Reading a nanobody interface with Sen15

The starting design is a 124-residue nanobody aimed at a Sen15 domain-containing protein from Glossina, related to a subunit of the tRNA-splicing endonuclease. All structures here are predicted, and every change in binding is a computer's estimate, not a measurement.

Target: MNFITMLKDFQSMGCTDQSKCAVACRVYMDLVEDKRYTDIKKIFDENLNIIYLKSQFSTTGLVTILPTLDCQEVDFQLIEQLQSKNENKSLTLAICDTSSNILYYKLTNGFVEKT

Starting nanobody: QVQLVESVGGLVQPGDSLRLSCAASGPHVNRLDMAWFRQVPGKEREFVSHISVGGHLIYADSVEGRFTISRDSAKRTVYLQMNTLAPEDTAAYYCAAVFATKRILIKEEYYTSWGQGTLVTVSS

Residues are numbered sequentially along each chain, not by an antibody scheme. The binder's CDR2 and the adjoining framework run alongside the target's strand from Tyr104 to Thr108, joined by backbone hydrogen bonds. CDR3 follows the target's loop around Val74 and forms salt bridges with its Asp70 and Glu73. Both CDRs touch the target's Phe76, at the start of a helix. Each mutant is compared with the parent, the best design so far.

Mutant 1. Problem: Binder Tyr59 bonds to the backbone of target Lys106, and binder Ile106 rests on target Ile95 and Tyr105. Should I expect swapping tyrosine 59 to glutamine and isoleucine 106 to lysine to leave binding intact, or change it? Solution: The predicted change is much for the worse, and no reliable pose emerges. A charge on that hydrophobic patch may be costly, but the two effects cannot be separated.

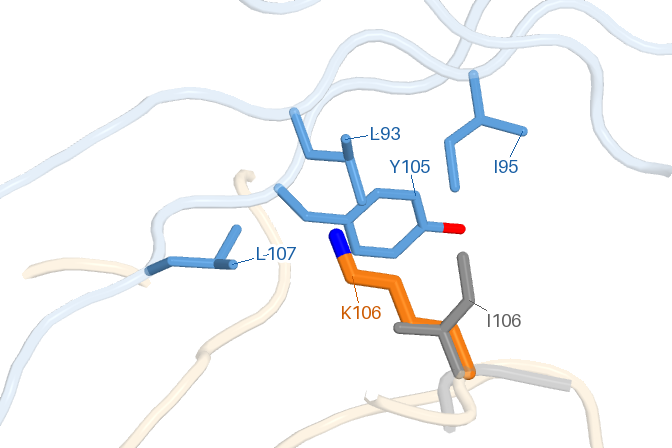
Isoleucine 106 to lysine, laid onto the parent's pose near target Ile95 and Tyr105, with the old side chain gray, the new one orange and the target blue. Only one of the repeated predictions is pictured each time, with dashes for its possible hydrogen bonds; the text follows the consensus of the predictions, so the two can differ.

Mutant 2. Problem: Binder Leu57 bonds to the backbone of target Thr108 and touches Gly110, while binder Lys107 pairs with target Asp70. Does swapping leucine 57 to isoleucine and lysine 107 to arginine weaken the interaction? Solution: Yes, it is predicted to weaken. Both swaps are conservative, and with the pose uncertain, no contacts explain the loss.

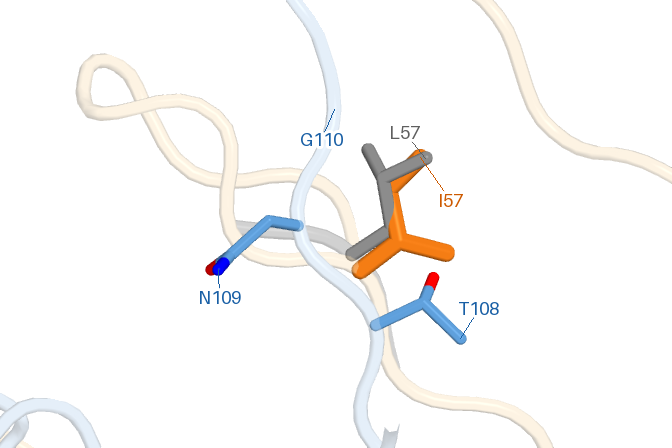
Leucine 57 to isoleucine, beside target Thr108, Asn109 and Gly110.

Mutant 3. Problem: Binder Leu57 lies by target Thr108 and Gly110, and binder Arg103 forms a salt bridge with target Glu73. Is swapping leucine 57 to glutamate and arginine 103 to asparagine likely to make the binder stickier? Solution: No, it is predicted to be less sticky, and the pose is unresolved. Asparagine cannot form a salt bridge, though either swap could be responsible.

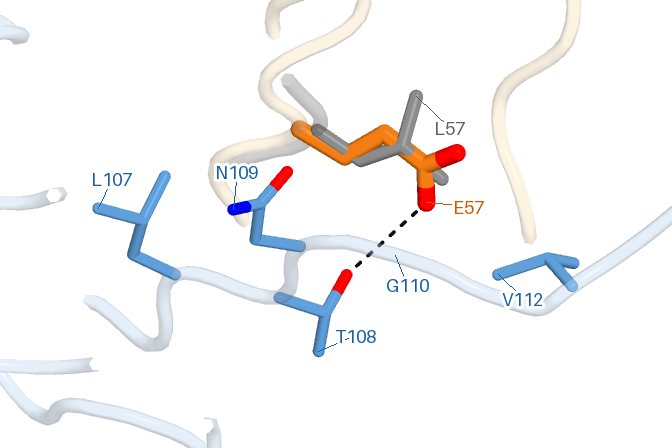
Leucine 57 to glutamate, beside target Thr108, Asn109 and Gly110.

Mutant 4. Problem: Binder His56 touches target Phe76 and hydrogen-bonds to Glu80. Is the interaction likely to be reinforced by swapping histidine 56 to tryptophan? Solution: Yes, the model has it reinforced, and this becomes the parent. Trp56 spans the target's helix (Phe76, Ile79, Glu80, Gln83) and strand (Leu107, Thr108, Asn109), so the larger ring probably fills space that histidine leaves open. Binder Asp61 also gains a salt bridge with target Arg36, while binder Ser52 leaves Phe76.

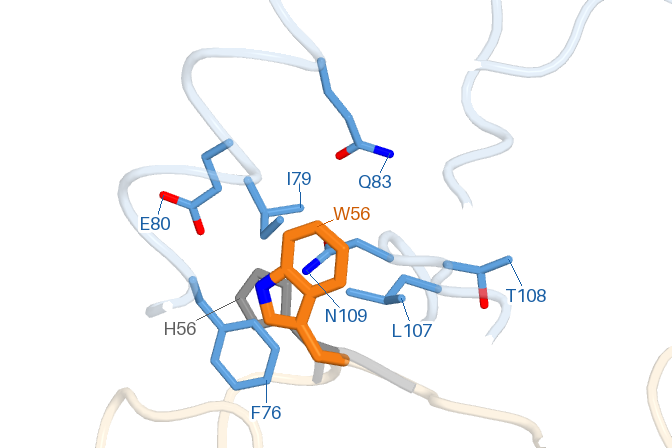
Histidine 56 to tryptophan, among target Phe76, Ile79, Glu80, Gln83 and Leu107.

Mutant 5. Problem: Binder Ile106 sits on target Ile95 and Tyr105, and binder Lys107 pairs with target Asp70. Could you tell me whether swapping isoleucine 106 to tryptophan and lysine 107 to tyrosine is likely to hurt the interaction? Solution: Yes, it is expected to hurt badly. Trp106 adds target Val74 and Leu93, but Tyr107 only grazes Asp70. Binder Lys102 loses its backbone bond to target Phe76, and binder Ile104 leaves Phe76 and Leu93. Crowding, the missing salt bridge or both may be responsible.

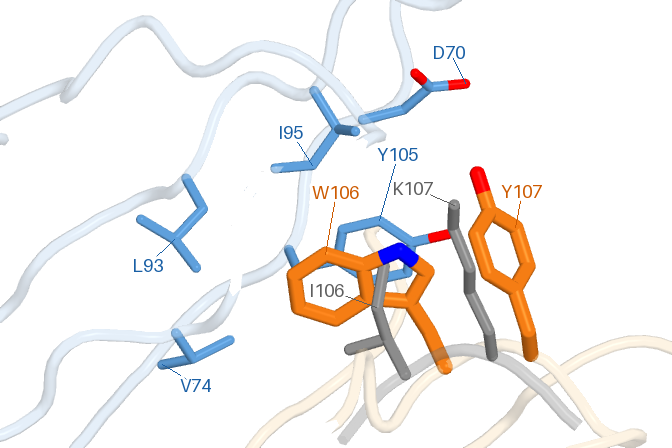
Isoleucine 106 to tryptophan and lysine 107 to tyrosine, with target Asp70, Val74, Leu93, Ile95 and Tyr105.

Mutant 6. Problem: Binder Trp56 lies between the target's helix and strand. With tryptophan 56 swapped to tyrosine, is binding tightened or loosened? Solution: Loosened, by the prediction. Tyr56 keeps most of the same neighbours but misses target Gln83 and Thr108. A single ring seems to fill this site less completely.

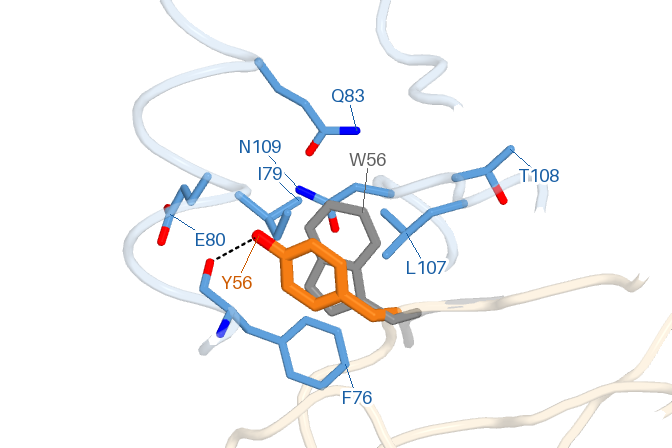
Tryptophan 56 to tyrosine, among target Phe76, Glu80, Gln83, Leu107 and Thr108.

Mutant 7. Problem: Binder Ile104 bonds to the backbone of target Val74, and in this parent it nestles among Val74, Phe76, Ile79, Leu93 and Leu107. Should I expect swapping isoleucine 104 to threonine to change binding? Solution: Predicted binding stays about intact, and the parent is kept. Thr104 loses target Ile79 and Leu107 but adds a second hydrogen bond to the Val74 backbone, which may compensate. Binder Ser52 and Tyr110 also pick up target Phe76 and Glu73, respectively.

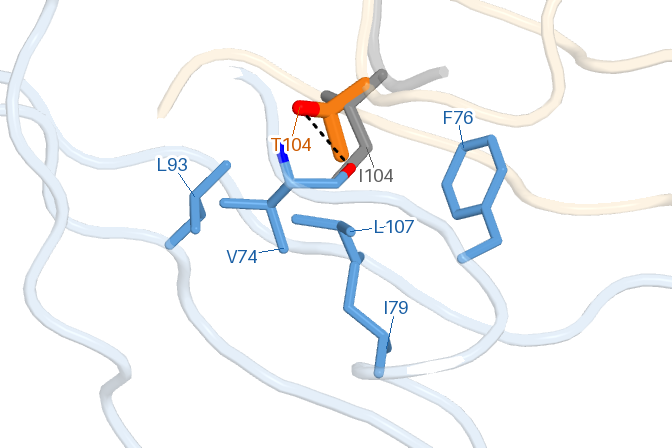
Isoleucine 104 to threonine, among target Val74, Phe76, Ile79, Leu93 and Leu107.

Mutant 8. Problem: Binder Tyr59 and Ile104 make backbone bonds with target Lys106 and Val74, respectively. Does swapping tyrosine 59 to isoleucine and isoleucine 104 to tyrosine weaken the interaction? Solution: Yes, the computed interaction is far weaker. Ile59 keeps its bond and leans on Lys106. Binder Tyr104 loses its bond and shifts from target Phe76 toward Thr68 and Ile95. That makes the ring the likelier cause, though this pair cannot prove it.

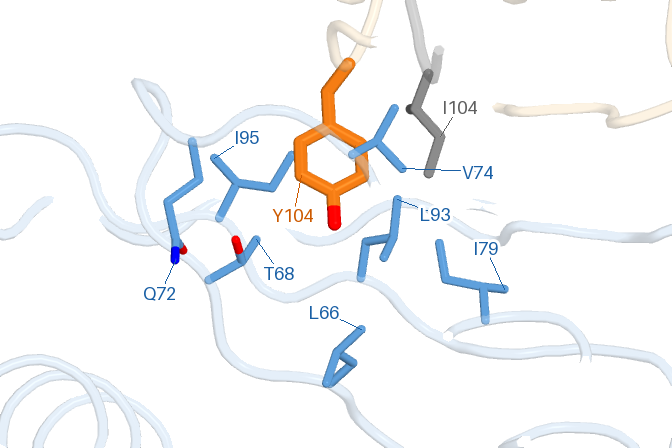
Isoleucine 104 to tyrosine, near target Thr68, Val74, Leu93 and Ile95.

Mutant 9. Problem: Binder Leu57 holds target Thr108 through the backbone. Is swapping leucine 57 to aspartate likely to make the binder stickier? Solution: No, it is modelled as less sticky. The bond survives and binder Ser52 regains target Phe76, so the contacts do not explain the loss. Aspartate's low preference for strands may matter.

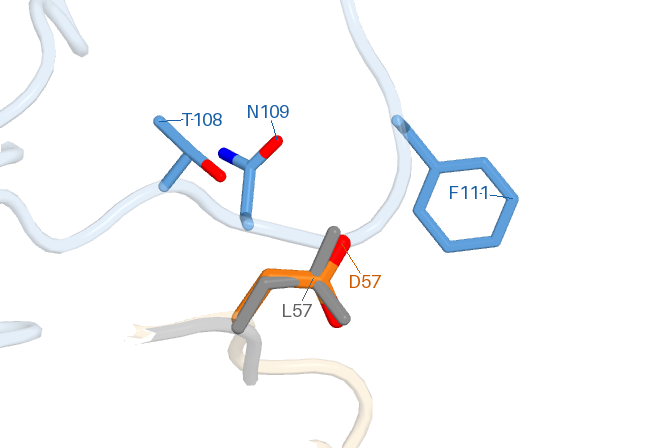
Leucine 57 to aspartate, beside target Thr108, Asn109 and Phe111.

Mutant 10. Problem: Binder Arg103 lies against target Glu73 and pairs with its charge. Is the interaction likely to be reinforced by swapping arginine 103 to glycine? Solution: No, it is predicted to be undermined. Gly103 bonds to the backbone of target Val74, but the salt bridge is gone, and binder Lys102 trades its bond with target Phe76 for contact with Glu73. Lost charge and a floppier loop are both plausible causes.

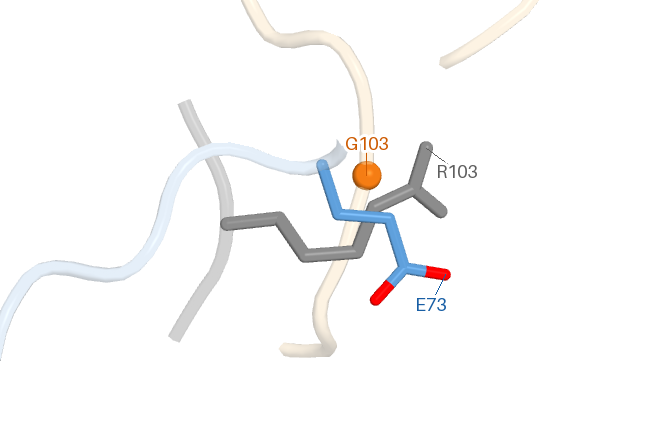
Arginine 103 to glycine near target Glu73, with the old binder laid onto the new pose.

Mutant 11. Problem: Binder Lys102 makes a backbone bond with target Phe76. Could you tell me whether swapping lysine 102 to tyrosine is likely to hurt the interaction? Solution: No, it is predicted to help, and this becomes the parent. Tyr102 keeps the bond, lies against target Phe76 and Gln77, and hydrogen-bonds to Glu80. A ring tipped with a hydroxyl seems to suit this partly greasy, partly polar helix.

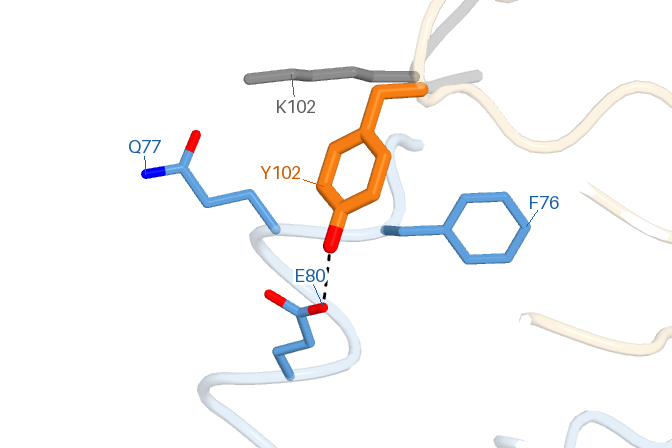
Lysine 102 to tyrosine, with target Phe76, Gln77 and Glu80.

Mutant 12. Problem: Binder Ile104 occupies the hydrophobic patch by target Val74 and Phe76, and binder Ile106 covers target Ile95 and Tyr105. With isoleucine 104 and isoleucine 106 both swapped to valine, is binding tightened or loosened? Solution: Tightened, by the prediction, and both swaps enter the parent. Val104 keeps the backbone bond but touches only Val74 and Phe76, Val106 touches only Tyr105, and binder Ala60 leaves Tyr105. The reduced contacts do not explain the gain. Smaller side chains may seat the loop more easily, but neither swap can be credited alone.

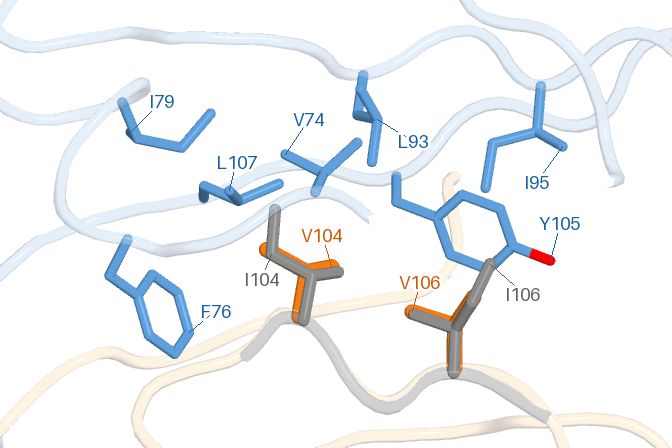
Isoleucines 104 and 106 to valine, with target Val74, Phe76, Ile95 and Tyr105.

Mutant 13. Problem: Binder Tyr59 pairs with the backbone of target Lys106. Should I expect swapping tyrosine 59 to proline to leave binding intact, or change it? Solution: Expect a large predicted change for the worse. Pro59 merely brushes target Tyr105 and Lys106, binder Asp61 loses its hold on target Tyr104, and binder Tyr102 eases off target Glu80. Proline has no backbone NH to donate and probably breaks the strand pairing.

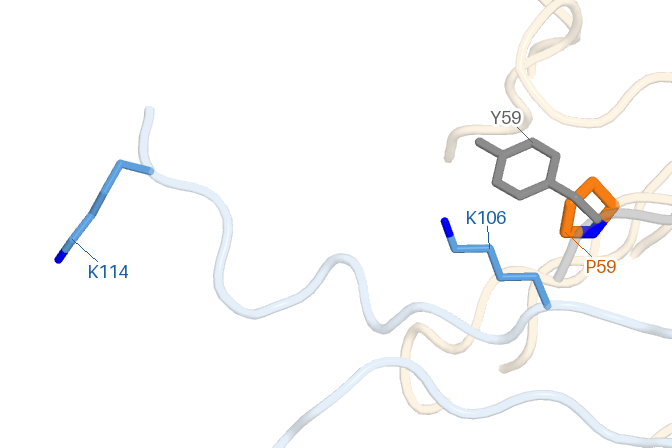
Tyrosine 59 to proline, near target Lys106 and Lys114.

Mutant 14. Problem: Binder Ile51 has no lasting target contact, while binder Ile58 sits against target Phe76, Tyr105 and Leu107. Does swapping isoleucine 51 to tryptophan and isoleucine 58 to asparagine weaken the interaction? Solution: Yes, severely in the model, which finds no trustworthy pose. Asparagine may suit that hydrophobic cluster poorly, or tryptophan may distort CDR2.

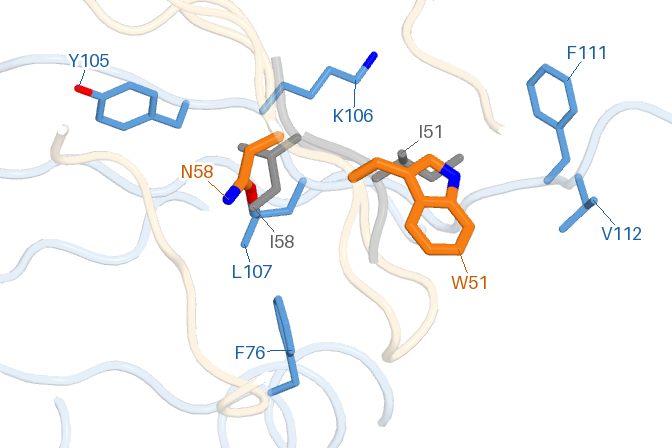
Isoleucine 58 to asparagine and isoleucine 51 to tryptophan, with target Phe76, Tyr105 and Leu107.

Mutant 15. Problem: Binder Arg103 pairs with target Glu73 and now touches Asp75. Is swapping arginine 103 to lysine likely to make the binder stickier? Solution: No, predicted binding is about unchanged, and arginine stays. Lys103 keeps both partners and the salt bridge, suggesting that either positive side chain serves.

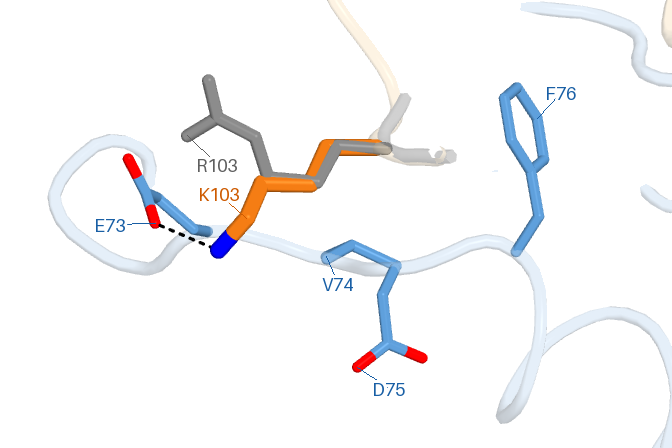
Arginine 103 to lysine, beside target Glu73 and Asp75.

Mutant 16. Problem: Binder Glu109, in CDR3, has no consistent target contact. Is the interaction likely to be reinforced by swapping glutamate 109 to serine? Solution: No, the model leaves it about as is, and the swap is dropped. Serine also stays clear of the target, which probably explains the indifference.

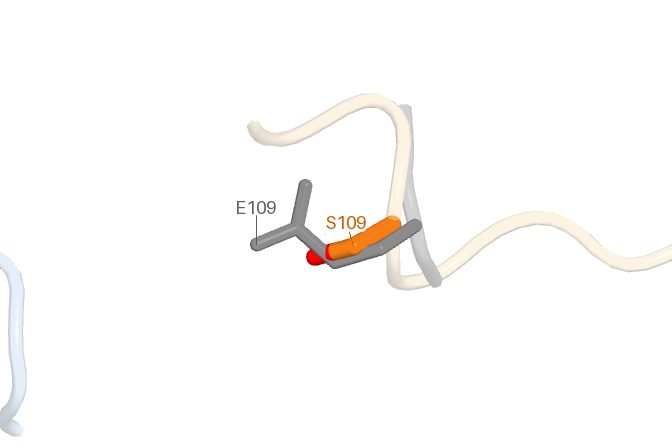
Glutamate 109 to serine, with no target residue close enough to draw.

Mutant 17. Problem: Binder Thr112, also in CDR3, makes no stable contact with the target. Could you tell me whether swapping threonine 112 to aspartate is likely to hurt the interaction? Solution: No, it is expected to stay much the same, and the parent stands. The new charge finds no target partner and seems too distant to matter.

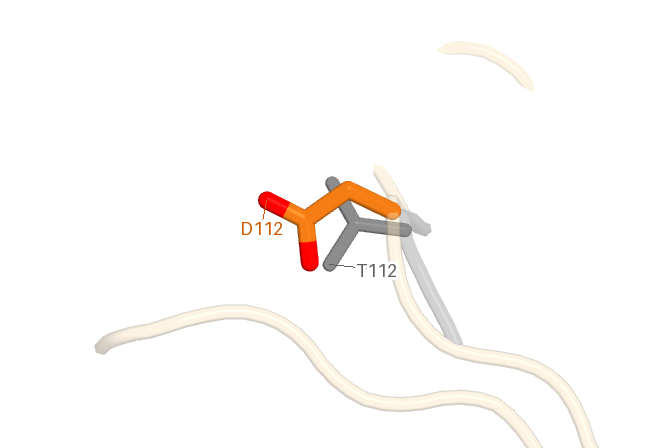
Threonine 112 to aspartate, with no target residue within drawing range.

Mutant 18. Problem: Binder Val104 bonds to the backbone of target Val74 and touches Val74 and Phe76. With valine 104 swapped to tyrosine, is binding tightened or loosened? Solution: Greatly loosened, by the prediction. The ring reaches target Ile79 and Leu107, but the backbone bond disappears. Binder Ile58 leaves Phe76, and binder Tyr102 leaves target Glu80. The same bond vanishes in mutant 8, so tyrosine probably wedges the loop away.

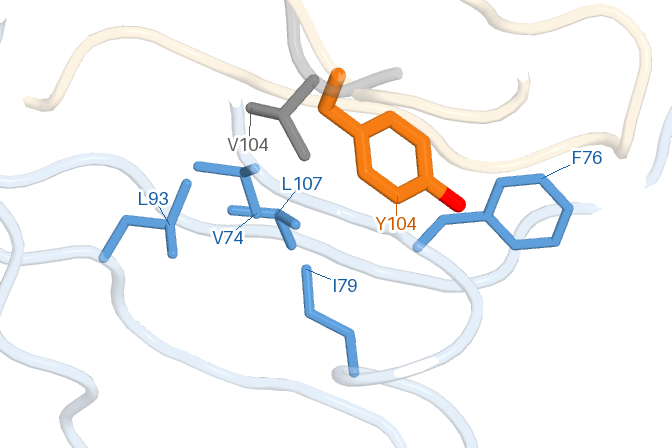
Valine 104 to tyrosine, among target Val74, Phe76, Ile79, Leu93 and Leu107.

The best design overall is mutant 12, carrying histidine 56 to tryptophan, lysine 102 to tyrosine, and isoleucines 104 and 106 to valine. Its interface is confidently modelled, and its predicted binding is far better than the start's.

Final nanobody: QVQLVESVGGLVQPGDSLRLSCAASGPHVNRLDMAWFRQVPGKEREFVSHISVGGWLIYADSVEGRFTISRDSAKRTVYLQMNTLAPEDTAAYYCAAVFATYRVLVKEEYYTSWGQGTLVTVSS

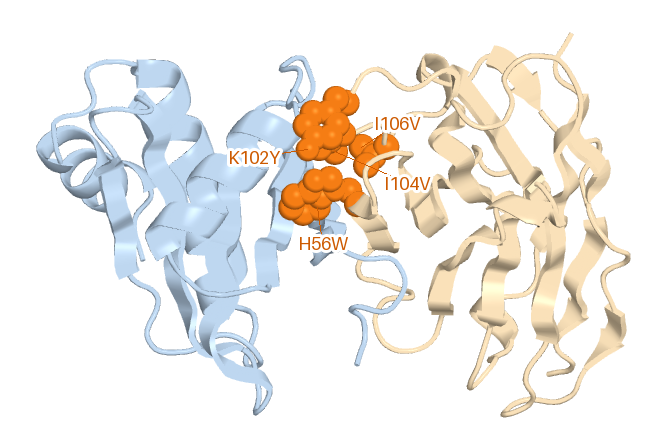
The whole final complex, with the target pale blue, the binder pale orange and the side chains that differ from the start as orange spheres.

What does this target want? The predictions favor backbone pairing from binder positions 55, 57, 59 and 61 along the target's Tyr104 to Gly110, and from binder 102 and 104 to target Phe76 and Val74. Around target Phe76, they favor binder tryptophan at 56 and tyrosine at 102, both finally hydrogen-bonded to target Glu80. Binder 104 suits a compact, branched side chain, and does best as valine alongside valine at 106. Binder 103 suits arginine or lysine facing target Glu73. Hydrophobic Ile58 and the Lys107 salt bridge to target Asp70 look worth keeping, though neither is tested alone.

On the binder, the predictions argue against proline at 59, aspartate at 57, glycine at 103, a smaller ring at 56 and tyrosine at 104. Reaching more target residues does not appear to pay when it costs the backbone bonds.